A minibinder against a peptidylprolyl isomerase

The target was a peptidylprolyl isomerase from Alphaproteobacteria.

Target sequence: MKARFQTECGEFEIRLFLKEAPRTAGYFRDLISKGALDGSFFFRIVGSENASMRKENPIEVIQGGLREEDAQPVAPIAHEPTSQTGLSHKKWTLSTARHGAGETFGSFFICMRDEPELDYGGKRHPDGLGFAAFGEVVSGFETVNRIYERREAEEFLKNQIVITRCALV

Starting binder sequence: NEEEEVSEEARQALEELLLEVVEAVRQGELTPEQLAEFMRRLEALRPKMPPDNPFFKRVEKYLIRLQQ

The two are predicted to dock like this:
Amino acid sequence: MKARFQTECGEFEIRLFLKEAPRTAGYFRDLISKGALDGSFFFRIVGSENASMRKENPIEVIQGGLREEDAQPVAPIAHEPTSQTGLSHKKWTLSTARHGAGETFGSFFICMRDEPELDYGGKRHPDGLGFAAFGEVVSGFETVNRIYERREAEEFLKNQIVITRCALV
Amino acid sequence: NEEEEVSEEARQALEELLLEVVEAVRQGELTPEQLAEFMRRLEALRPKMPPDNPFFKRVEKYLIRLQQ
């Protein structure tokens, strides 16, 4: 199953891994089906040169969707670690942002390089459970690169990038 | 109860409003008078949207934050 993002930088499409990560991919499928990502932003971009929040084991990602302060209370979904799903955090992988395991708020990130420290047993999250990968970019890679090139000196963007529409295709 | 469909015209108008607001913020041109006009345009769209439309509510929240 695919979803199309329309952004002010252009369009891209993702595949949702509904068989591998049914809870996490299903959650985002349901958000997308309700138009819940329309009018959201890419609001944080981390590159190696601007990584200030966690300097050890830096990542290269673009992050968008719902922000924690804007999320509705959501019942936790059981965390789907990459050890369970068989997925891994490679370039173009979509994964869910979180504080605790299963605490998603509809915020996602896209890996701009291979990020093994985001997998189960990796060092990025201190609890060692990694992040729940749930999809991958399948078209419009140049759009995703244009978004990444909008990175600023700070990780959180002053000039956020509008997601004008996100829909299942 | 079924969720009401949003007309493409109303959706397009909301999208255009958001893009104009974001551009005004980027250029540092957002005056109290401009912000009030953006709020009036949003309110004109409210009757054309389902009561709990997430896109409308997100634009509304964004504009409210800009008033602060």
């Amino acid at each position: 199953m695919k979803a199309r993002f329309q952004t002010e930088c252009g369009e891209f499409e993702i595949r949702l891994f509904l068989k591998e990560a049914p809870r996490t991919a299903g959650y985002f499928r349901d958000l997308i089906s309700k138009g819940a990502l329309d009018g959201s932003f890419f609001f944080r971009i981390v590159g190696s040169e601007n990584a200030s929040m966690r300097k050890e084991n830096p990542i290269e990602v673009i992050q968008g969707g719902l922000r924690e302060e804007d999320a509705q209370p959501v019942a936790p979904i059981a965390h789907e670690p990459t050890s369970q799903t068989g997925l891994s955090h490679k370039k173009w992988t979509l994964s869910t942002a979180r504080h605790g395991a299963g605490e998603t708020f509809g915020s996602f990130f896209i890996c701009m390089r291979d990020e093994p420290e985001l997998d189960y047993g990796g060092k990025r999250h201190p609890d060692g459970l990694g992040f729940a990968a749930f999809g991958e970019v399948v078209s419009g890679f140049e759009t995703v690169n244009r978004i990444y090139e909008r990175r600023e000196a700070e990780e959180f963007l002053k000039n956020q990038i509008v997601i004008t529409r996100c829909a299942l295709v | 109860n079924e969720e009401e469909e949003v007309s493409e015209e109303a959706r397009q108008a909301l999208e255009e409003l958001l893009l104009e607001v974001v551009e005004a913020v980027r250029q540092g041109e957002l005056t109290p008078e401009q912000l009030a006009e953006f709020m009036r345009r949003l309110e004109a769209l409210r009757p054309k949207m389902p009561p709990d439309n997430p896109f409308f509510k997100r634009v509304e929240k964004y504009l409210i934050r800009l008033q602060q």

All structures and binding outcomes described here were predicted by computer, and none was measured.

Design 1. Binding-wise, the L18I+M39R variant was predicted to be improved over the starting design. In the binder's first helix, Leu18 had lain against target Gly39 and Val162, and Ile18 kept only Val162. Position 39, in the second helix, had no steady contact as Met or Arg. Binder Glu15 gained a salt bridge to target Arg165, while binder Val22 left target Phe41 and binder Arg26 lost a hydrogen bond to the target Gln160 backbone. The branched isoleucine may have reseated the helix, though neither change was tested alone. This became the running best.

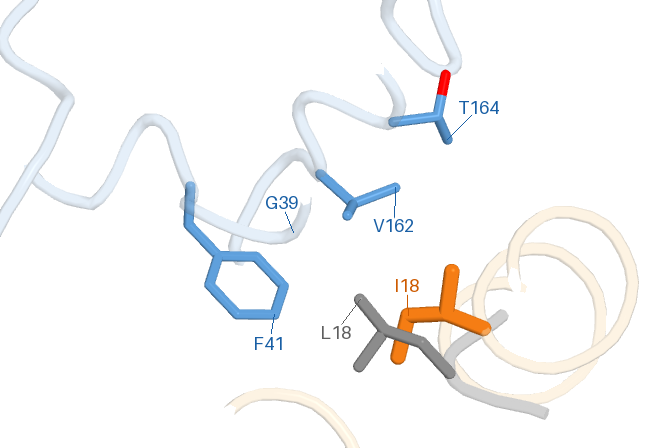
L18I beside target Gly39, Phe41, Val162 and Thr164, with the old side chain in gray, the new one in orange and target residues in blue. In every panel, a dashed line is a polar contact in that particular model; only those that persist from model to model count as bonds in the text.

Design 2. The R26A+F55L change was predicted to hurt binding badly. Arg26, in the first helix, had reached target Arg150 and Asn159, whereas alanine only grazed Asn159. In the third helix, Phe55 had covered target Asp38 and Gly39, and leucine retained only Asp38. Glycine leaves backbone exposed for a flat ring to rest on, so losing that cover, the reach of Arg26, or both could explain the result. The pair was dropped.

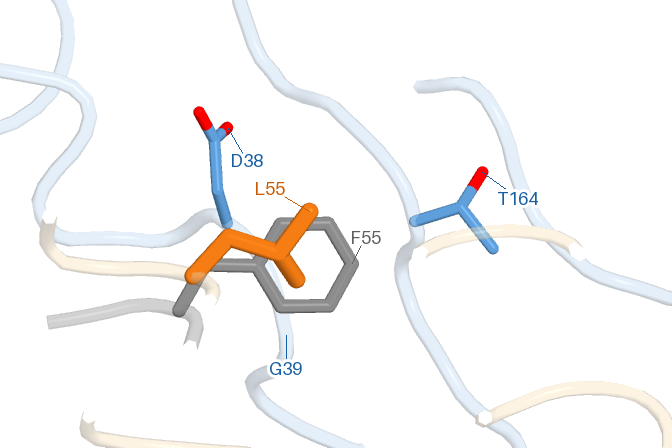
F55L with target Asp38, Gly39 and Thr164.

Design 3. Q12R+V22L weakened predicted binding. Position 12, in the first helix, had no lasting contact before or after. Further along that helix, Leu22 added target Phe41 to the Val162 contact that valine had made, but binder Leu19 lost target Thr164 and binder Arg26 lost target Arg150. The extra hydrophobic contact may have come at its neighbors' expense. Design 1 remained the running best.

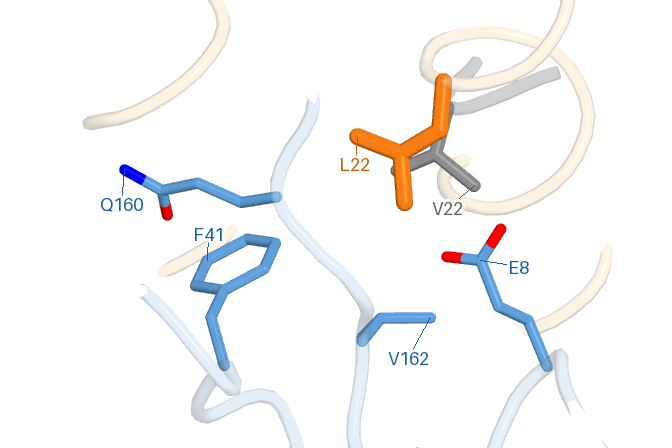
V22L with target Glu8, Phe41, Gln160 and Val162.

Design 4. In predicted binding, the E8K+R58K+Y62D variant was severely impaired, and it was discarded. No reliable bound structure emerged, leaving only the old contacts as a guide. Binder Glu8, in the first helix, had formed a salt bridge with target Arg165, which lysine would be expected to repel. In the third helix, Arg58 had hydrogen-bonded to the backbone of target Ala36 and Asp38, and Tyr62 had rested on target Phe41. A short, charged aspartate seemed a poor partner for that ring, but the blame could not be divided.

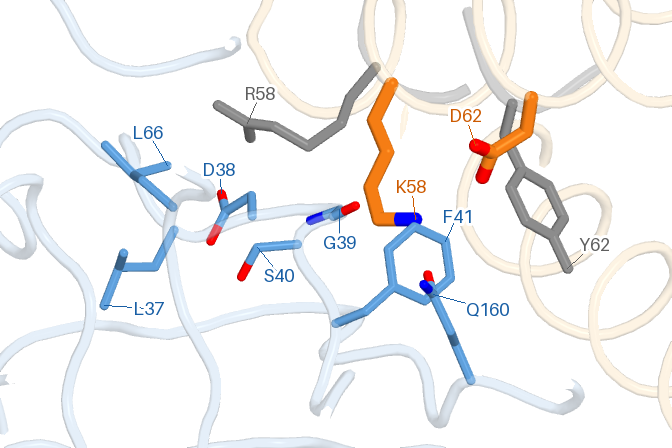
R58K and Y62D, laid onto the earlier design's pose, with target Leu37, Asp38, Gly39, Ser40, Phe41, Leu66 and Gln160.

Design 5. The V22M+R58K change was computed to be roughly neutral for binding. Met22 touched target Phe41 and Gln160 as well as Val162, while binder Arg26 lost target Arg150. Lys58 reproduced arginine's backbone hydrogen bonds and its contacts with target Gly39 and Ser40. This suggested that position 58 could accept another hydrogen-bond donor, and that R58K was probably not the main fault in design 4. The running best was unchanged.

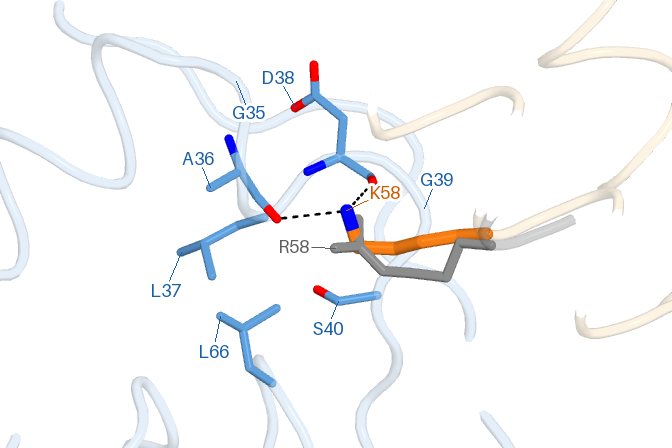
R58K with target Gly35, Ala36, Leu37, Asp38, Gly39, Ser40 and Leu66.

Design 6. R26F+R58I sharply weakened predicted binding, and the binder could not be placed with confidence. Phenylalanine replaced an arginine that had lain among polar target residues, Arg150 and Asn159. Isoleucine has no side-chain donor, so it could not have kept the hydrogen bonds from position 58 to target Ala36 and Asp38. Either loss of polarity might have been responsible, and neither change was kept.

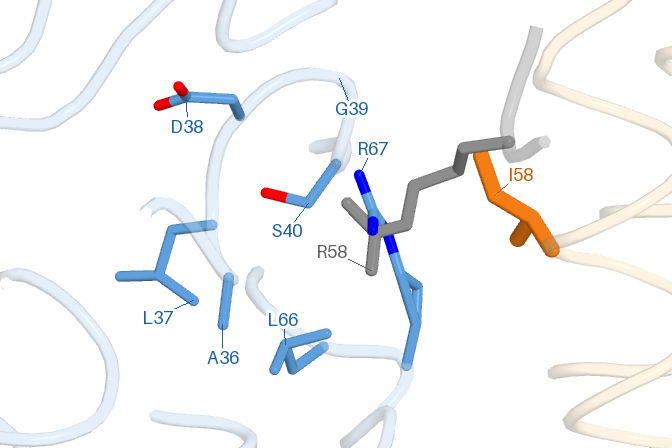
R58I with target Ala36, Leu37, Asp38, Gly39, Ser40, Leu66 and Arg67.

Design 7. Binding-wise, the E8D+I18L variant was impaired in the prediction. Binder Asp8 kept the negative charge but, being shorter than glutamate, no longer held target Arg165. Leu18 regained target Gly39, and the surrounding shifts of design 1 were reversed, including the salt bridge from binder Glu15 to target Arg165. Those shifts therefore seemed to follow position 18, although the shortened acid could also have caused the decline. Glu8 and Ile18 stayed in the binder.

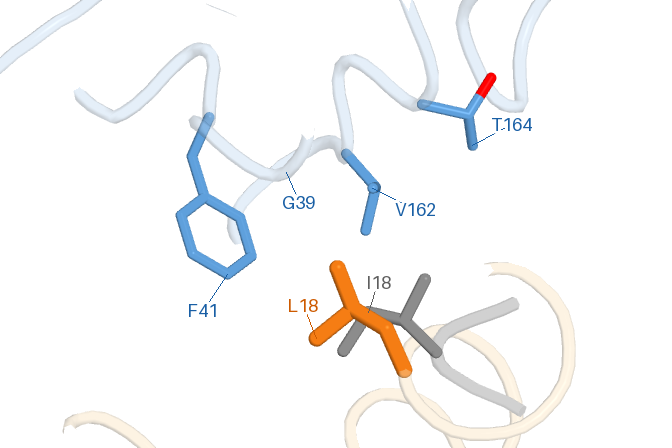
I18L with target Gly39, Phe41, Val162 and Thr164.

Design 8. The E15R+K61Y change was predicted to hurt binding greatly and yielded no trustworthy complex. Glu15, in the first helix, had touched target Thr164 and paired with Arg165. Lys61, in the third helix, had paired with target Asp70. One change set like charges together and the other removed a complementary charge, so both sides of the interface plausibly suffered. The variant was set aside.

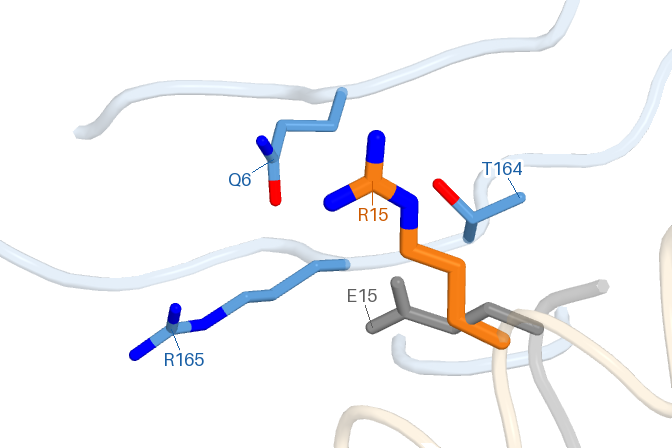
E15R with target Gln6, Thr164 and Arg165.

Design 9. E8Q+E15Y+L19S greatly weakened predicted binding, leaving the binder's position uncertain. All three changes lay in the first helix. Glutamine and tyrosine removed the acids that had faced target Arg165, and serine replaced a leucine that had leaned on target Glu8 and Thr164. Charge pairing and nonpolar cover were probably lost together along this target strand. None of the changes was carried forward.

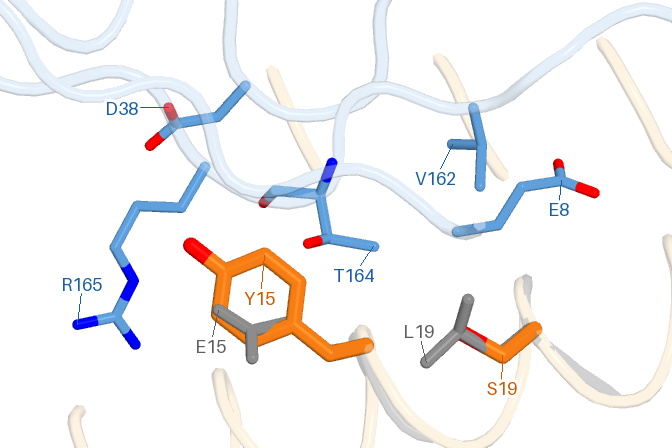
E15Y and L19S, laid onto the earlier design's pose, with target Glu8, Asp38, Val162, Thr164 and Arg165.

Design 10. The modelled binding of the E15M+Y62V variant was heavily impaired, with no dependable bound arrangement. Methionine might still have touched target Thr164 but could not form a salt bridge with Arg165. Valine at position 62 was perhaps too short to reach target Phe41 as tyrosine had. Their separate costs were unknown, and design 1 remained the running best.

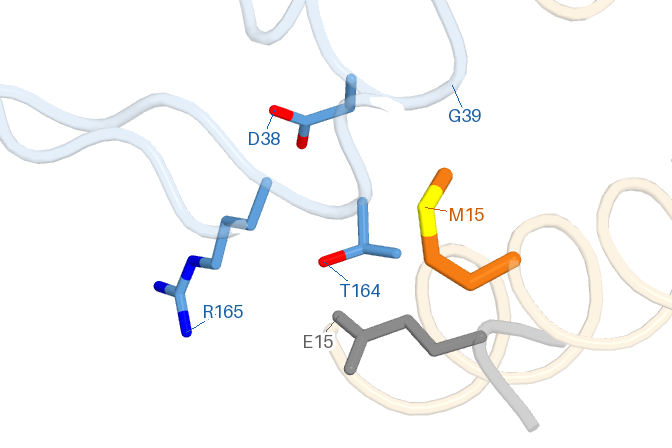
E15M with target Asp38, Gly39, Thr164 and Arg165.

Design 11. The Q12W+V25H+F55N change was expected to hurt binding severely, and no convincing complex formed in the model. In the first helix, Gln12 had made no steady contact and Val25 had only brushed target Asn159. Phe55 had been more closely engaged, over target Asp38 and Gly39. Exchanging its ring for a small polar amide was the likeliest cause, although the added bulk of tryptophan or histidine could have interfered. The variant was dropped.

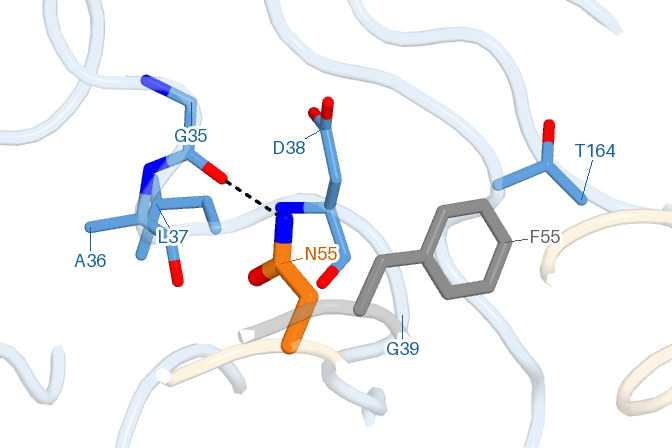
F55N with target Gly35, Ala36, Leu37, Asp38, Gly39 and Thr164.

Design 12. E16S+R58N improved predicted binding. Position 16, in the first helix, stayed clear of the target. Asn58 gave up target Ser40 but kept Gly39 and the backbone hydrogen bonds to Ala36 and Asp38. Nearby, binder Pro54 gained contact with target Gly35 and Ala36, while binder Lys61 touched target Asp70 without its former salt bridge. A compact donor may have let the third helix settle closer to this target loop, though E16S could have contributed. This became the running best.

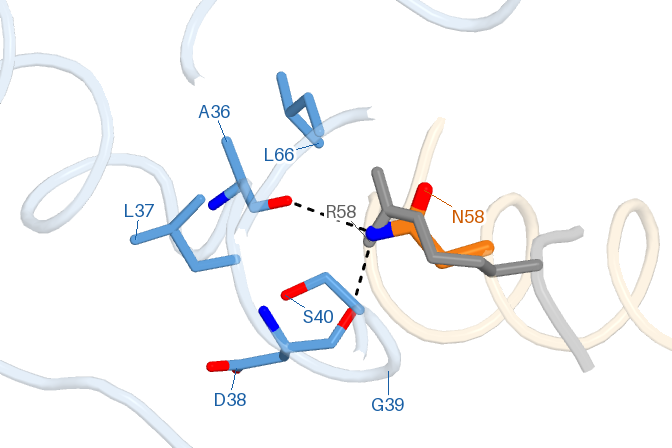
R58N with target Ala36, Leu37, Asp38, Gly39, Ser40 and Leu66.

Design 13. Binding-wise, the L19S+R26Q variant was predicted to be impaired. Ser19 lost leucine's contacts with target Glu8 and Thr164, and binder Glu15 also left Thr164. In the running best, Arg26 formed a salt bridge with target Glu8 despite lying near the like-charged Arg150. Gln26 made a hydrogen bond to that glutamate instead and touched target Asn159. Any relief from repulsion apparently failed to offset the lost charge pair and nonpolar contact. Neither change was kept.

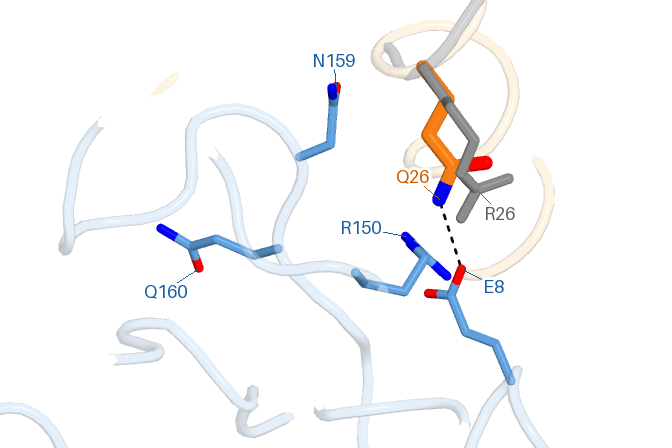
R26Q with target Glu8, Arg150, Asn159 and Gln160.

Design 14. The I18M+F55Y change hurt computed binding badly. Ile18 now lay against target Phe41 and Val162, and methionine kept both while adding Gly39. Tyr55 covered target Asp38 and Gly39 as phenylalanine had. The contacts did not explain so large a decline, though a flexible methionine or a poorly accommodated hydroxyl might have been costly. Design 12 remained the running best.

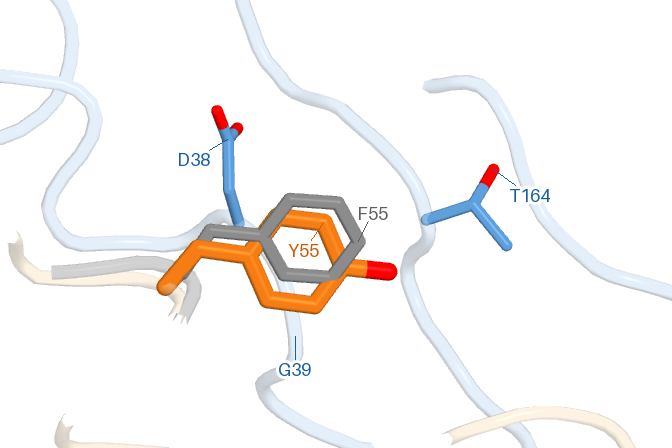
F55Y with target Asp38, Gly39 and Thr164.

Design 15. L19F+R26Y strongly weakened predicted binding. Phe19 kept target Glu8 and Thr164 and added Val162, while binder Val22 shifted from Val162 to target Phe41. Tyr26 lay against target Lys158 and Asn159, and the salt bridge to target Glu8 disappeared. The rings found surfaces to touch, but these seemingly did not make up for the lost charge pair or the altered fit. The pair was discarded.

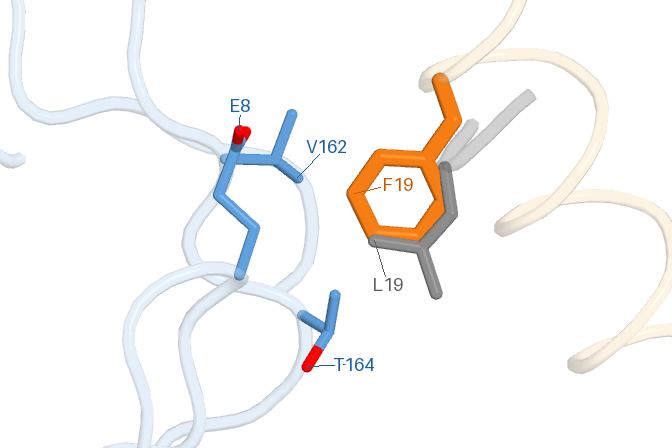
L19F with target Glu8, Val162 and Thr164.

Design 16. For predicted binding, the R11N+V22E+F55Y variant was drastically impaired, and its placement on the target was unreliable. Arg11, in the first helix, had formed a salt bridge with target Asp38, hydrogen-bonded to the Thr164 backbone and lain alongside Arg165. Asparagine lacked its charge and reach. Glu22 would have put a charge against nonpolar target Val162, and Tyr55 again added a hydroxyl near target Asp38. Any of these could have mattered, and none was retained.

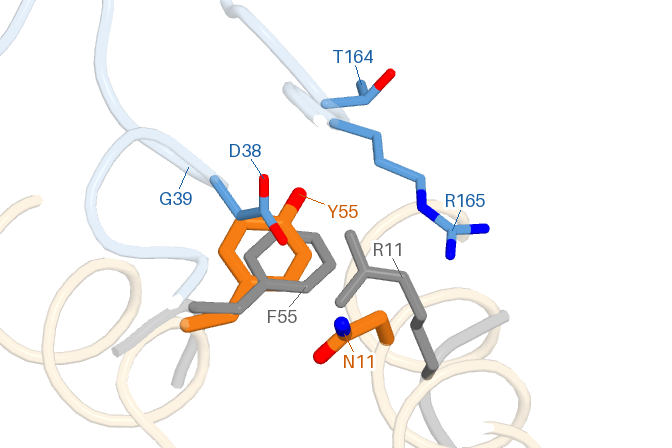
F55Y and R11N, laid onto the earlier design's pose, with target Asp38, Gly39, Thr164 and Arg165.

Design 17. The R11N+I18L change was predicted to hurt binding. Asn11 held none of arginine's contacts. Leu18 traded target Phe41 for Gly39 while keeping Val162, and binder Leu19 and Val22 lost target Thr164 and Val162, respectively. Both the missing salt bridge and the rearranged hydrophobic face were plausible causes. The milder decline suggested that R11N alone did not account for design 16. The running best stood.

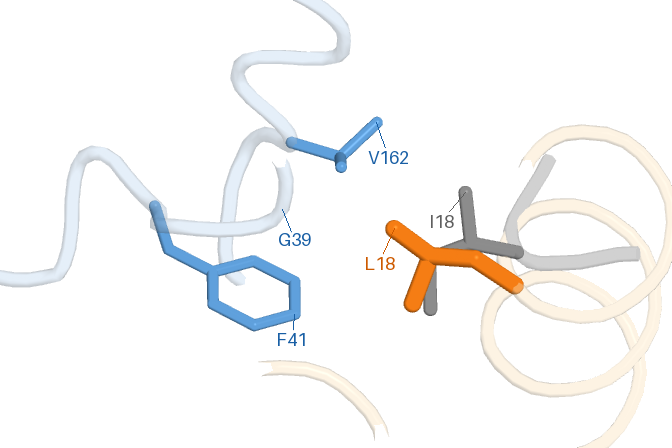
I18L with target Gly39, Phe41 and Val162.

Design 18. R11F+P54Y weakened modelled binding severely and gave no credible bound structure. Phenylalanine could supply neither the salt bridge nor the hydrogen bond that Arg11 had made. Pro54, in the third helix, had sat against target Gly35 and Ala36, where tyrosine may have been too bulky. Both changes were dropped.

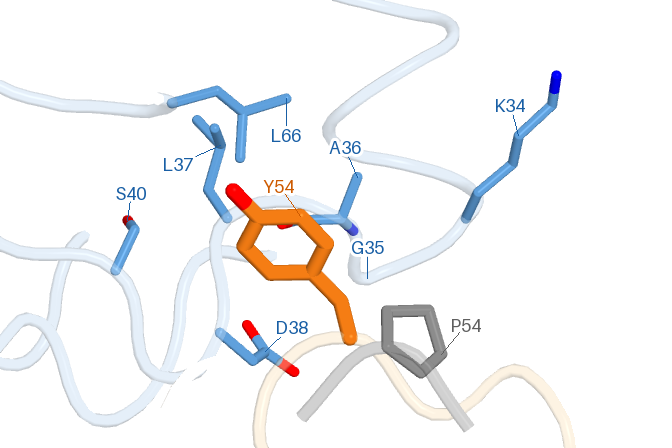
P54Y, laid onto the earlier design's pose, with target Lys34, Gly35, Ala36, Leu37, Asp38, Ser40 and Leu66.

Design 19. Binding-wise, the M49F+K61R+Y62K variant was predicted to be improved. Position 49, in a binder loop, had no steady target contact with either side chain. Arg61 formed a salt bridge with target Asp70, which lysine had merely touched in the running best. Lys62 kept tyrosine's contact with target Phe41 and added a hydrogen bond to Gln160. Its long carbon chain probably stood in for the ring, as aspartate and valine may have been too short to do. The credit could not be assigned to one change, and all three were carried forward.

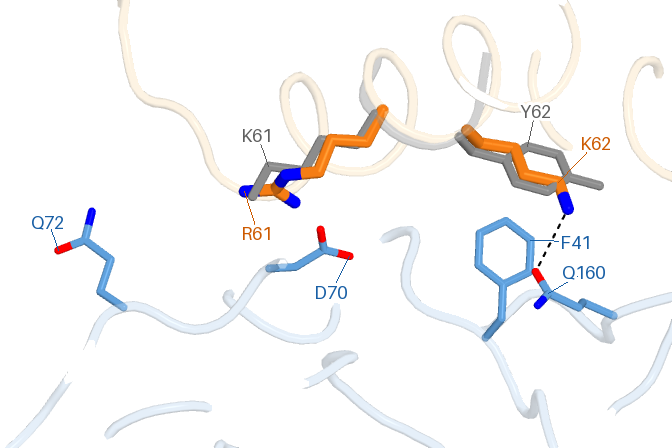
Y62K and K61R with target Phe41, Asp70, Gln72 and Gln160.

Design 19 was the best overall, carrying L18I+M39R, E16S+R58N and M49F+K61R+Y62K. Its interface was modelled with confidence, and its predicted binding was far better than that of the starting design.

Final binder sequence: NEEEEVSEEARQALESLILEVVEAVRQGELTPEQLAEFRRRLEALRPKFPPDNPFFKNVERKLIRLQQ

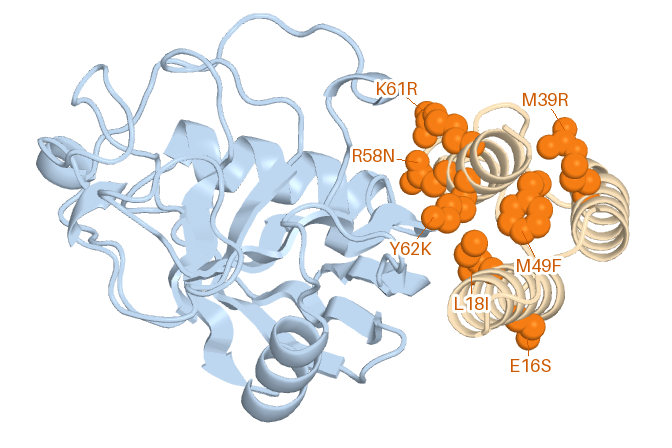
The final complex, with the target in pale blue, the binder in pale orange and the side chains that differ from the start as orange spheres.

The predictions favored a binder that met this target with its first and third helices, although changes always came in groups and each preference was therefore an inference. On the first helix, they favored moderately sized aliphatic residues, Ile18, Leu19 and Val22, over target Phe41, Val162 and Thr164. Long positive side chains flanked this patch, with Arg11 reaching target Asp38 and Arg26 reaching target Glu8. Glutamates at binder positions 8 and 15 also appeared worth keeping near target Arg165, though their salt bridges did not persist in the final model.

On the third helix, the predictions favored compact Pro54 against target Gly35 and Ala36, and Phe55 over Asp38 and Gly39. Position 58 called for a hydrogen-bond donor to the backbone of that loop, with asparagine in the best design. Binder Arg61 and Arg65 complemented target Asp70, and position 62 suited a side chain long enough to lie against target Phe41, such as lysine, which also reached Gln160.

The predictions disfavored variants that removed or reversed the paired charges, put a nonpolar residue at position 58, shortened position 62 or replaced Phe55, even with tyrosine. Larger side chains at positions 18, 19 and 22 touched more of the target, yet no design containing them improved predicted binding.